# Nanobody edits against the ribonuclease P protein component from Methylococcaceae

The target was the ribonuclease P protein component from Methylococcaceae.

Target sequence: MRQHRFTRSDRLLNARDYSNVFANASRASNRYFTILRRSNGLAHPRLGLVVAKKNIKKAVQRNRVKRAIRESFRLNKPALPKQDFVVLVKASAADADSKMLRIAWEKLAIHGEKCATY

Starting nanobody, numbered sequentially along the chain: QVQLQESGGGLVQAGGSLRLSCAASRSLSDDYLLNWYRQPPGMQRELVATILLGDKIFYADSVKGRFTISRDRARNTVYLQMNSLKPEDTGVYYCNAMDIRGRGPPVPQYWGQGTQVTVSS

Modelled complex:
């Protein structure tokens, strides 16, 4: 199976998908991201990325951040819990390199409970 | 400690328009997710529209192209412009704000009391 692909089934696509997370989300934050997450009933995790233009004004930078997180999600699917993730990208992410973004996302998504207990 | 108050509901003929308003008791930062929900008669509450991080907007498929969510930061108000109304749009409409800046579950949410919208055929 090609479990490392990022396809339409890996994405939160519509208002209902987002509403399901919002109804009872767990929340964690670091310098670059806020993640809202909720267990789904699926065999795999799903991802919704929110990269607001007011936070990252240049389209090339927004696309770079999206690509970094999507690629990490694709490669790490087996390690991710079977949850829906809404990832809210902060302005500070605009100047972080792709490696720092990947590490920061993975720390929250895989070890989010520890980060949320400060 | 945010209080939300909806207004603008009422009875309208199919094909008509209404504008719902949601006044917040204080200024809301862009770290709030701002939502409109509705509860049709005998059904569960459903998301109608959301503003994520001030810029990204999602609509339920049933209202796309007919409804518009917006906000006026100076007036601390969220709006739902509803055009081309159908009997299926009948229900109680609720304003909702989610505070995403904090930590830990659950995410704090604030709800208005709701406003009735009735669309007659």
């Amino acid at each position: 199976m090609r479990q490392h692909r990022f396809t339409r089934s890996d994405r939160l696509l519509n208002a209902r998908d987002y509403s399901n997370v919002f109804a009872n989300a767990s929340r964690a934050s670091n310098r670059y991201f806020t993640i809202l997450r909720r267990s789904n009933g699926l065999a795999h995790p799903r991802l919704g990325l929110v990269v607001a233009k007011k936070n990252i004004k240049k389209a090339v930078q927004r696309n770079r951040v999206k690509r970094a997180i999507r690629e990490s999600f694709r490669l790490n699917k087996p390690a991710l819990p079977k949850q829906d993730f809404v990832v809210l990208v902060k302005a500070s992410a605009a100047d972080a390199d792709s490696k720092m973004l990947r590490i920061a996302w993975e720390k929250l998504a895989i070890h989010g409970e520890k980060c949320a207990t400060y | 400690q945010v209080q939300l108050q909806e207004s603008g509901g009422g009875l309208v003929q199919a094909g008509g328009s209404l504008r719902l308003s949601c006044a917040a008791s204080r200024s809301l930062s862009d770290d709030y997710l701002l939502n409109w929900y509705r509860q049709p008669p005998g059904m569960q509450r459903e998301l109608v529209a959301t503003i994520l991080l001030g810029d990204k907007i999602f609509y339920a498929d049933s209202v796309k192209g007919r409804f518009t969510i917006s906000r006026d930061r100076a007036r601390n108000t969220v709006y739902l412009q509803m055009n081309s109304l159908k009997p299926e749009d009948t229900g109680v409409y609720y304003c909702n704000a989610m505070d995403i800046r904090g930590r830990g579950p659950p995410v704090p949410q604030y709800w208005g009391q709701g406003t009735q919208v009735t669309v007659s055929s």

All structures and effects described here were computed, and none was measured experimentally.

## Trial 1: Leu53 to Arg

The starting nanobody served as the first reference, the running best against which an edit was compared. Its Leu53, in CDR2, packed against Leu88 on a target strand and was changed to Arg. The modelled interface deteriorated sharply. No reliable pose was obtained, so the new contacts were unknown, but a charged side chain probably suited this hydrophobic patch poorly.

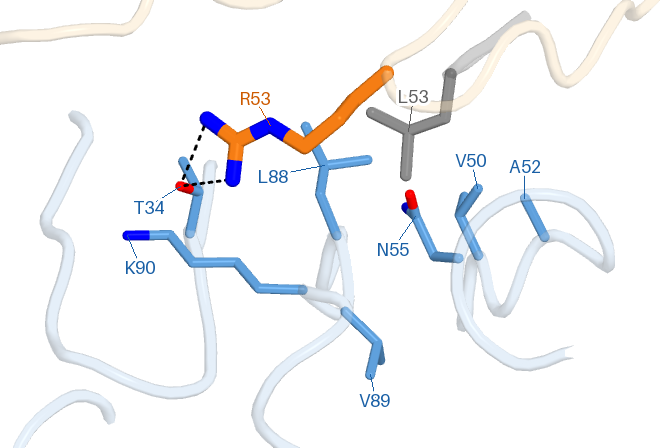
Leu53 to Arg near target Val50, Ala52 and Leu88, with the old side chain in gray, the new one in orange and target residues in blue. Dashes in these pictures mark polar contacts in a single prediction; a bond that most other predictions lack is treated as absent in the text.

## Trial 2: Gly104 to Glu

Gly104 in CDR3, whose backbone hydrogen-bonded to target Arg27, was replaced by Glu. The edit was predicted to be very harmful, and the complex could not be modelled with confidence. Although Glu could in principle pair with arginine, the loop may have needed the small size or backbone freedom of glycine.

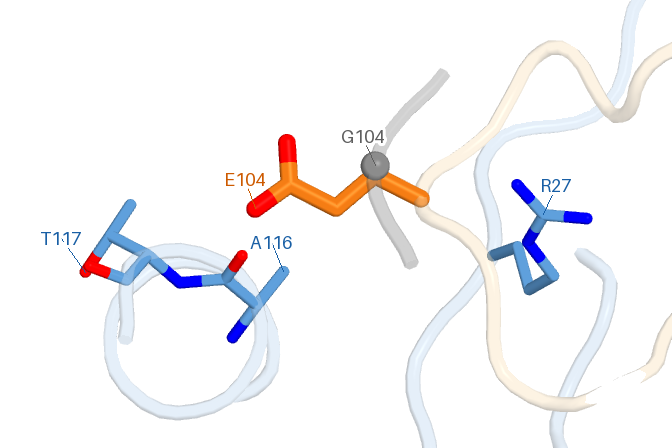
Gly104 to Glu, with the variant laid onto the earlier pose beside target Arg27, Ala116 and Thr117.

## Trial 3: Arg103 to Thr

Arg103 in CDR3 also used its backbone to hydrogen-bond to target Arg27. With Thr in its place, predicted binding was essentially unchanged, and the reference was retained. Thr103 preserved that bond and packed against target Lys114, suggesting that the long, charged side chain was dispensable.

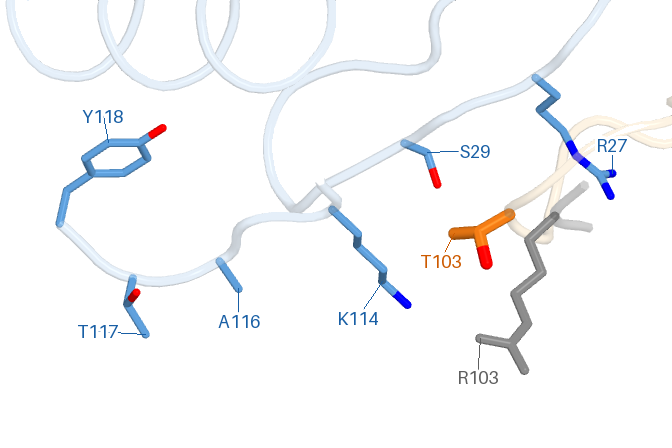
Arg103 to Thr among target Arg27, Ser29 and Lys114.

## Trial 4: Gly104 to Ser

Ser was substituted for Gly104, removing the glycine whose backbone bonded to target Arg27. The variant was far less likely to bind, by the model, and had no dependable pose. Since a small neutral residue fared as poorly as Glu, the likely problem was having a side chain at all. Glycine can adopt backbone angles that are strained for other residues.

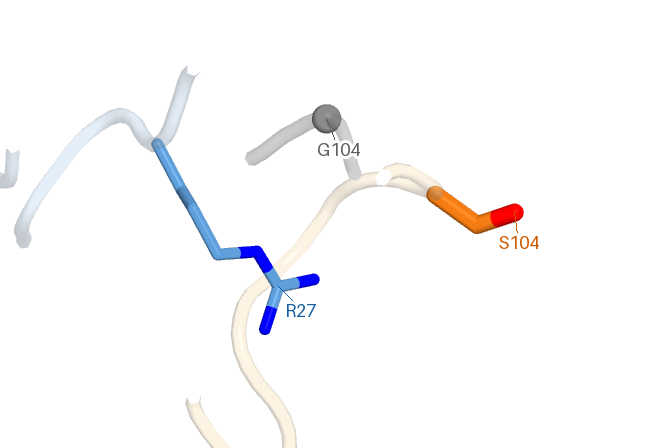
Gly104 to Ser, with the variant superposed on the earlier pose next to target Arg27.

## Trial 5: Gln109 to Phe

Gln109 in CDR3, which hydrogen-bonded to the backbone of target Phe22, was changed to Phe. Predicted binding was reduced. The new ring packed against target Phe22 and Ala23, and nanobody Asp55 gained contact with target Ala52, while nanobody Ile100 lost contact with target Leu36. The added packing apparently did not make up for a hydrogen bond that the Phe side chain could not form.

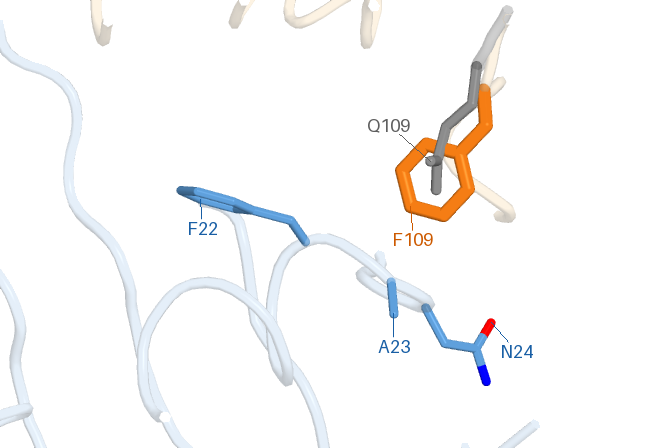
Gln109 to Phe beside target Phe22, Ala23 and Asn24.

## Trial 6: Arg103 to Phe

Phe replaced Arg103, one of the CDR3 residues with a backbone bond to target Arg27. This variant was predicted to bind more weakly. Phe103 lay against Cys115 and Thr117 near the target's C-terminus, and the bonds to Arg27 from both nanobody positions 103 and 104 disappeared. Seating the ring there may have drawn the loop out of its hydrogen-bonding geometry.

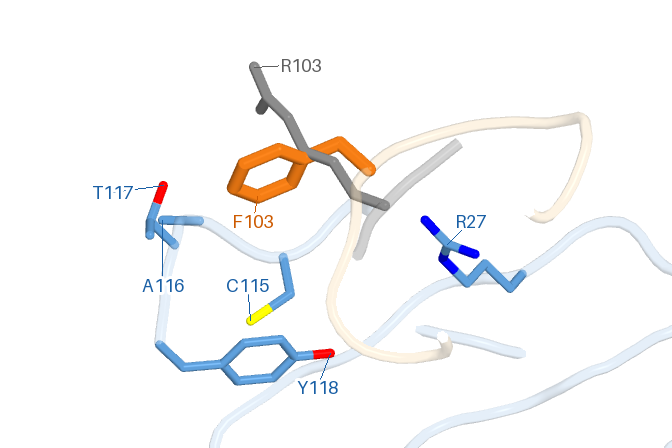
Arg103 to Phe with target Arg27, Cys115 and Thr117.

## Trial 7: Arg103 to Ile

Arg103, with its backbone bond to target Arg27, was changed to Ile. The modelled interface deteriorated. Ile103 only grazed Arg27, and nanobody Asp99 lost its own bond to that residue. Nanobody Leu52 and Ile100 also lost their packing against target Tyr18 and Leu36, respectively. Thr, which is similarly branched, had been tolerated, so hydrophobicity seemed a likelier cause than branching.

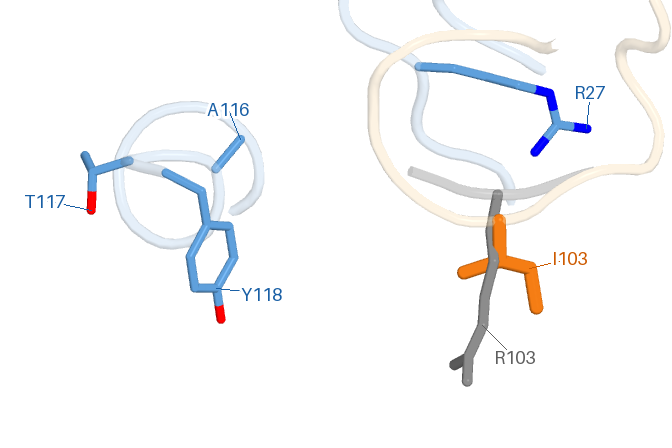
Arg103 to Ile near target Arg27, Ala116, Thr117 and Tyr118.

## Trial 8: Leu33 to Tyr

Leu33 in CDR1 packed against Phe22 on a target helix and was replaced by Tyr. Predicted binding was greatly reduced, and the model settled on no trustworthy arrangement. The larger ring and its hydroxyl probably could not be accommodated in a closely packed hydrophobic site.

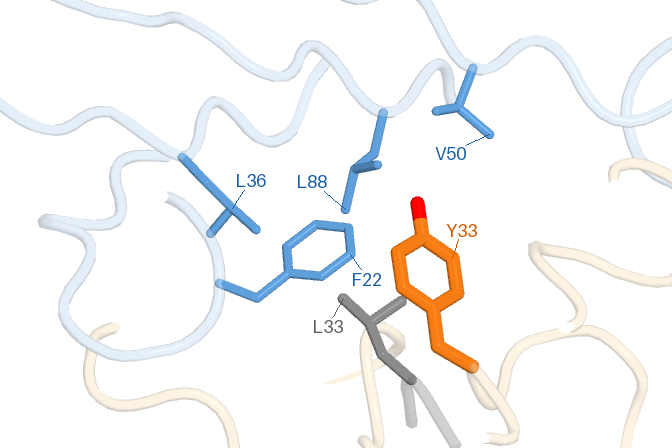
Leu33 to Tyr among target Phe22, Leu36, Val50 and Leu88.

## Trial 9: Leu52 to Arg

Leu52 in CDR2, which sat against target Tyr18, Phe22 and Val50, was changed to Arg. By the model, the nanobody became much less likely to bind. Its placement on the target was uncertain, but the result was consistent with the cost of burying a charge among aromatic and aliphatic side chains.

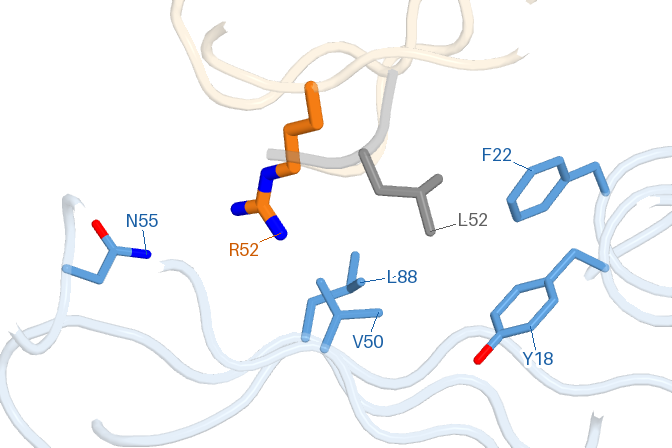
Leu52 to Arg, with the variant laid onto the earlier pose near target Tyr18, Phe22 and Val50.

## Trial 10: Pro106 to Arg

Pro106 in CDR3 made only glancing contact with target Asn24, Ala25 and Arg27, and was replaced by Arg. The modelled interface improved greatly, and this variant became the reference. The backbone of Arg106 hydrogen-bonded to target Arg27. In CDR2, Asp55 gained packing against target Ala52, and Lys56 gained a hydrogen bond to the backbone of target Leu49. Because the new bond at position 106 came from the main chain, the benefit may have reflected release of the proline's constraint more than the added charge. No other residue was tried there to separate these explanations.

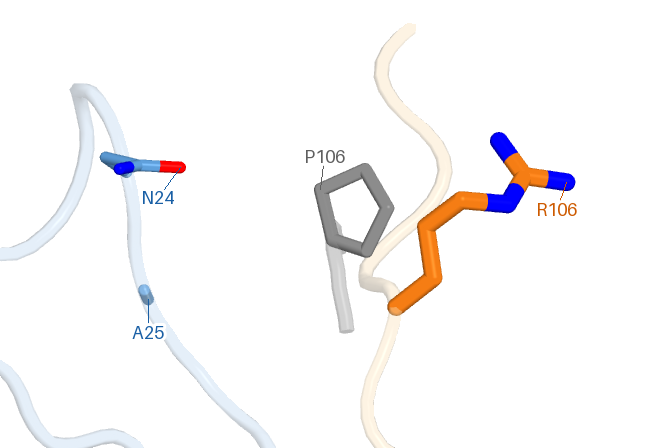
Pro106 to Arg beside target Asn24 and Ala25.

## Trial 11: Arg103 to Ile with Arg106 present

In the new reference, Arg103 lightly brushed target Arg27, Ser29 and residues near the C-terminus. It was changed to Ile, and the variant was predicted to bind more weakly. Ile103 packed against target Ala28, Lys114 and Cys115, and nanobody Arg101 and Gly104 gained backbone bonds to target Arg27. However, nanobody Asp30, Leu53 and Asp55 lost packing against target Lys54, Val50 and Ala52, respectively, and framework Arg73 approached the like charge of Lys54. A hydrophobic residue at 103 may again have gained little locally while unsettling the rest of the interface.

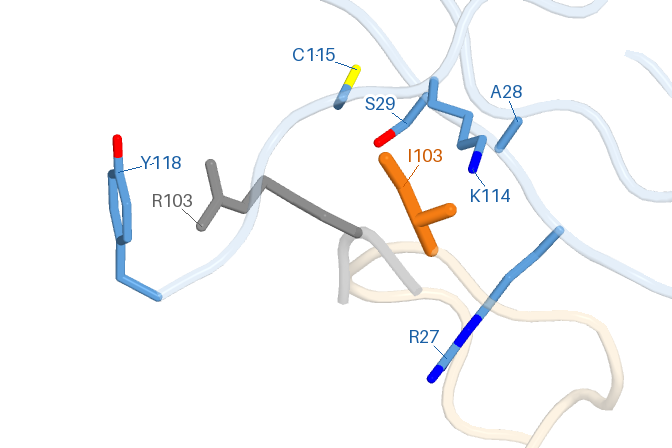
Arg103 to Ile with target Arg27, Ala28, Lys114 and Cys115.

## Trial 12: Leu53 to Asp

Leu53, now resting against target Val50, Ala52 and Leu88, was replaced by Asp. The substitution was predicted to be strongly harmful. Asp53 still touched Val50 and Ala52 and formed a salt bridge with target Lys54, but it lost Leu88. Contacts in CDR3 rearranged, and nanobody Leu52 no longer packed against target Tyr18. Together with the Arg variant, this suggested that position 53 needed a hydrophobic side chain, for which even a salt bridge was a poor substitute.

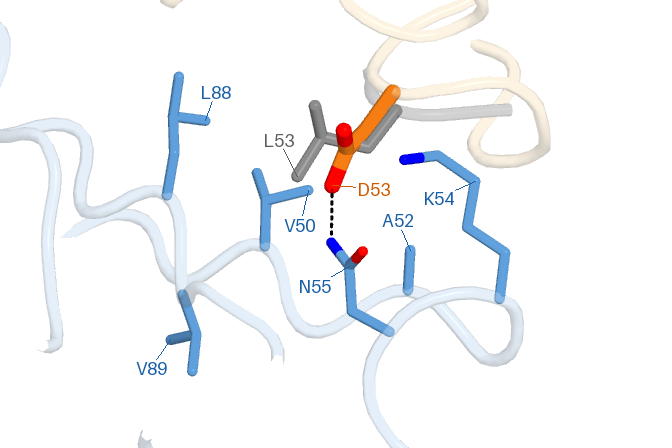
Leu53 to Asp among target Val50, Ala52, Lys54 and Leu88.

## Trial 13: Asp55 to Gly

Asp55 in CDR2 packed against Ala52 and hydrogen-bonded to the backbone of Lys53, both in a target loop. Changing it to Gly was predicted to be harmless, though it did not displace the reference. Gly55 made no persistent target contact. Nanobody Asp30, Leu52 and Leu53 each lost some packing, while framework Leu47 gained contact with target Phe22. The Asp side chain thus appeared nonessential, although the contacts did not explain why these losses cost so little.

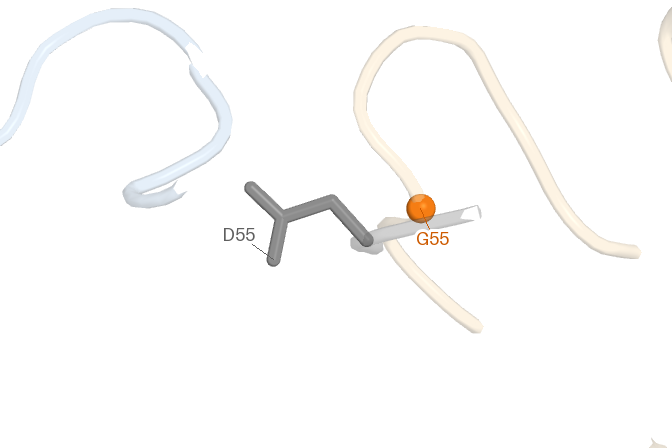
Asp55 to Gly, with the old nanobody laid onto the new pose and no target residue close enough to be drawn.

## Trial 14: Leu52 to Lys

Lys was introduced in place of Leu52, which packed against target Tyr18, Phe22 and Val50. Predicted binding fell steeply. The pose shifted, leaving Lys52 without stable contact with the target. Nanobody Leu53 moved from target Leu88 onto Tyr18 and Phe22, and nanobody Lys56 lost its contacts with target Leu49 and Val50. As with Arg, the patch appeared to reject a charge, and here the neighboring leucine covered part of it instead.

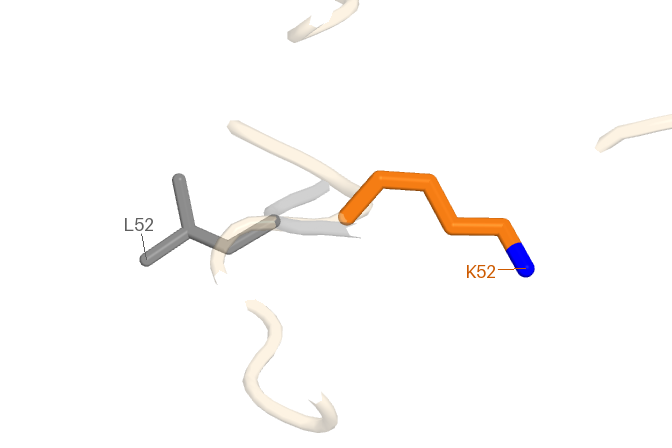
Leu52 to Lys, with the old nanobody superposed on the new pose and no target residue within drawing range.

## Trial 15: Asn35 to Lys

Asn35 in CDR1, which lay against target Phe22, was changed to Lys. The modelled interface deteriorated severely. Lys35 found no lasting partner, nanobody Leu52 lost target Tyr18, and the hydrogen bonds from nanobody Lys56 and Gln109 to the target backbone were lost. A long, charged side chain was probably difficult to fit beside the Phe22 ring.

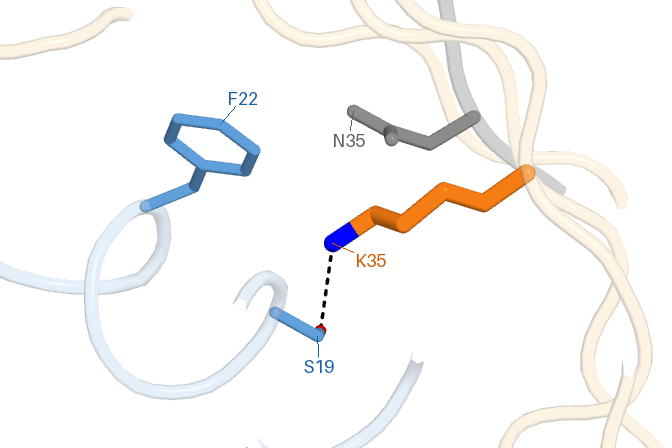
Asn35 to Lys near target Ser19 and Phe22.

## Trial 16: Pro108 to Gly

Pro108 in CDR3 had only marginal contact with target Arg27 and was replaced by Gly. Predicted binding stayed about the same, and the edit was not carried forward. Gly108 made no consistent target contact, and nanobody Val107 stopped packing against Arg27. Removing a proline was therefore not beneficial everywhere in this loop, perhaps because no new backbone bond resulted here.

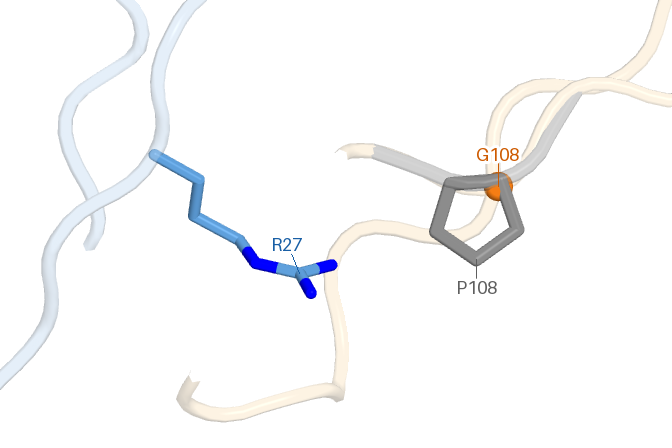
Pro108 to Gly next to target Arg27.

## Trial 17: Asp55 to Met

Asp55, which contacted target Ala52 and the backbone of target Lys53, was changed to Met. The variant was predicted to bind far more weakly. Met55 packed against target Ala52 and Lys54 without the hydrogen bond. Nanobody Lys56 lost target Val50, and the bond from nanobody Gln109 moved from target Phe22 to Ala23. Gly had also lacked the bond to Lys53 and was tolerated, so the likelier cause was hydrophobic bulk against this lysine-rich loop.

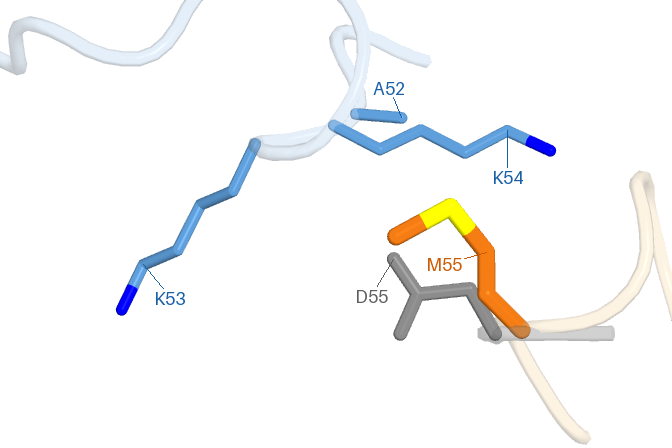
Asp55 to Met, with the old nanobody laid onto the new pose near target Ala52, Lys53 and Lys54.

## Trial 18: Phe58 to Leu

Phe58 in CDR2 packed against target Leu13, Asn14, Ala15 and Tyr18, and was replaced by Leu. The edit was predicted to be helpful, and the variant became the reference. Leu58 retained only the contact with Tyr18. The smaller side chain may have fitted the helix more easily, but the contacts alone did not account for the gain.

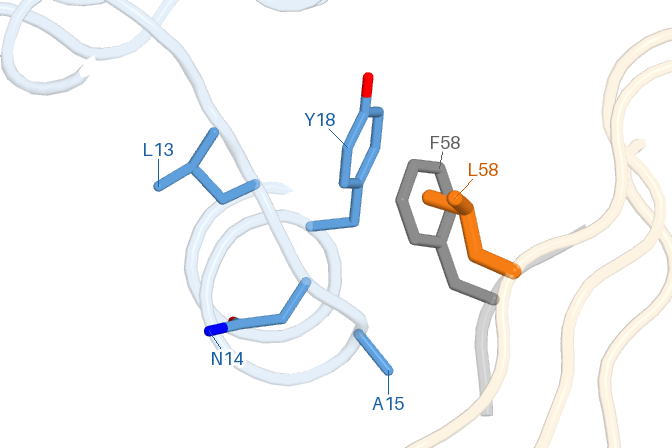
Phe58 to Leu beside target Leu13, Asn14, Ala15 and Tyr18.

## Final design and target preferences

The best design combined Pro106 to Arg with Phe58 to Leu. Its interface was modelled with confidence, and its predicted binding was greatly improved over that of the starting nanobody.

Final sequence: QVQLQESGGGLVQAGGSLRLSCAASRSLSDDYLLNWYRQPPGMQRELVATILLGDKILYADSVKGRFTISRDRARNTVYLQMNSLKPEDTGVYYCNAMDIRGRGPRVPQYWGQGTQVTVSS

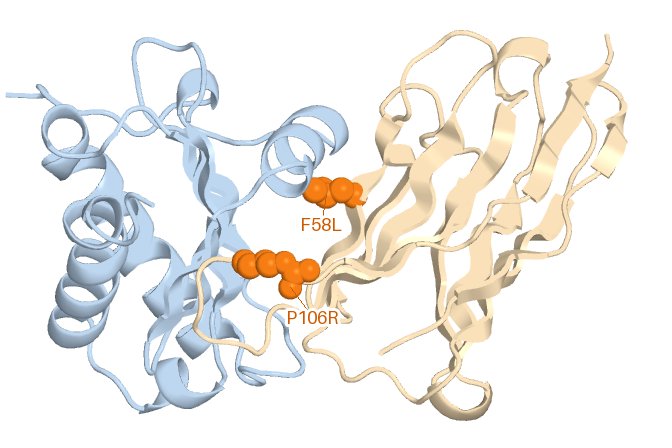
The whole final complex, with the target in pale blue, the nanobody in pale orange and the side chains that differ from the start as orange spheres.

The predictions favored hydrophobic cover over target Tyr18, Phe22, Leu36, Val50 and Leu88, supplied by nanobody Leu33, Leu52, Leu53, Leu58, Met98 and Ile100. Leu was preferred to the aromatic alternative at both 33 and 58. Charged replacements at 35, 52 and 53 were strongly disfavored.

Target Arg27 was held largely by the CDR3 backbone, through nanobody residues 99, 102, 104, 105 and 106. Here the model favored Gly at 104, Arg over Pro at 106, and a polar residue rather than Phe or Ile at 103. At the margins, it preferred Gln to Phe at 109, opposite the backbone of target Phe22, and Asp or Gly to Met at 55, beside the lysine-rich loop where nanobody Asp30 paired with target Lys54. Overall, the predictions favored compact aliphatic side chains on the hydrophobic patch and a loop free to offer its backbone to Arg27, with buried charge and added hydrophobic bulk at the edges avoided.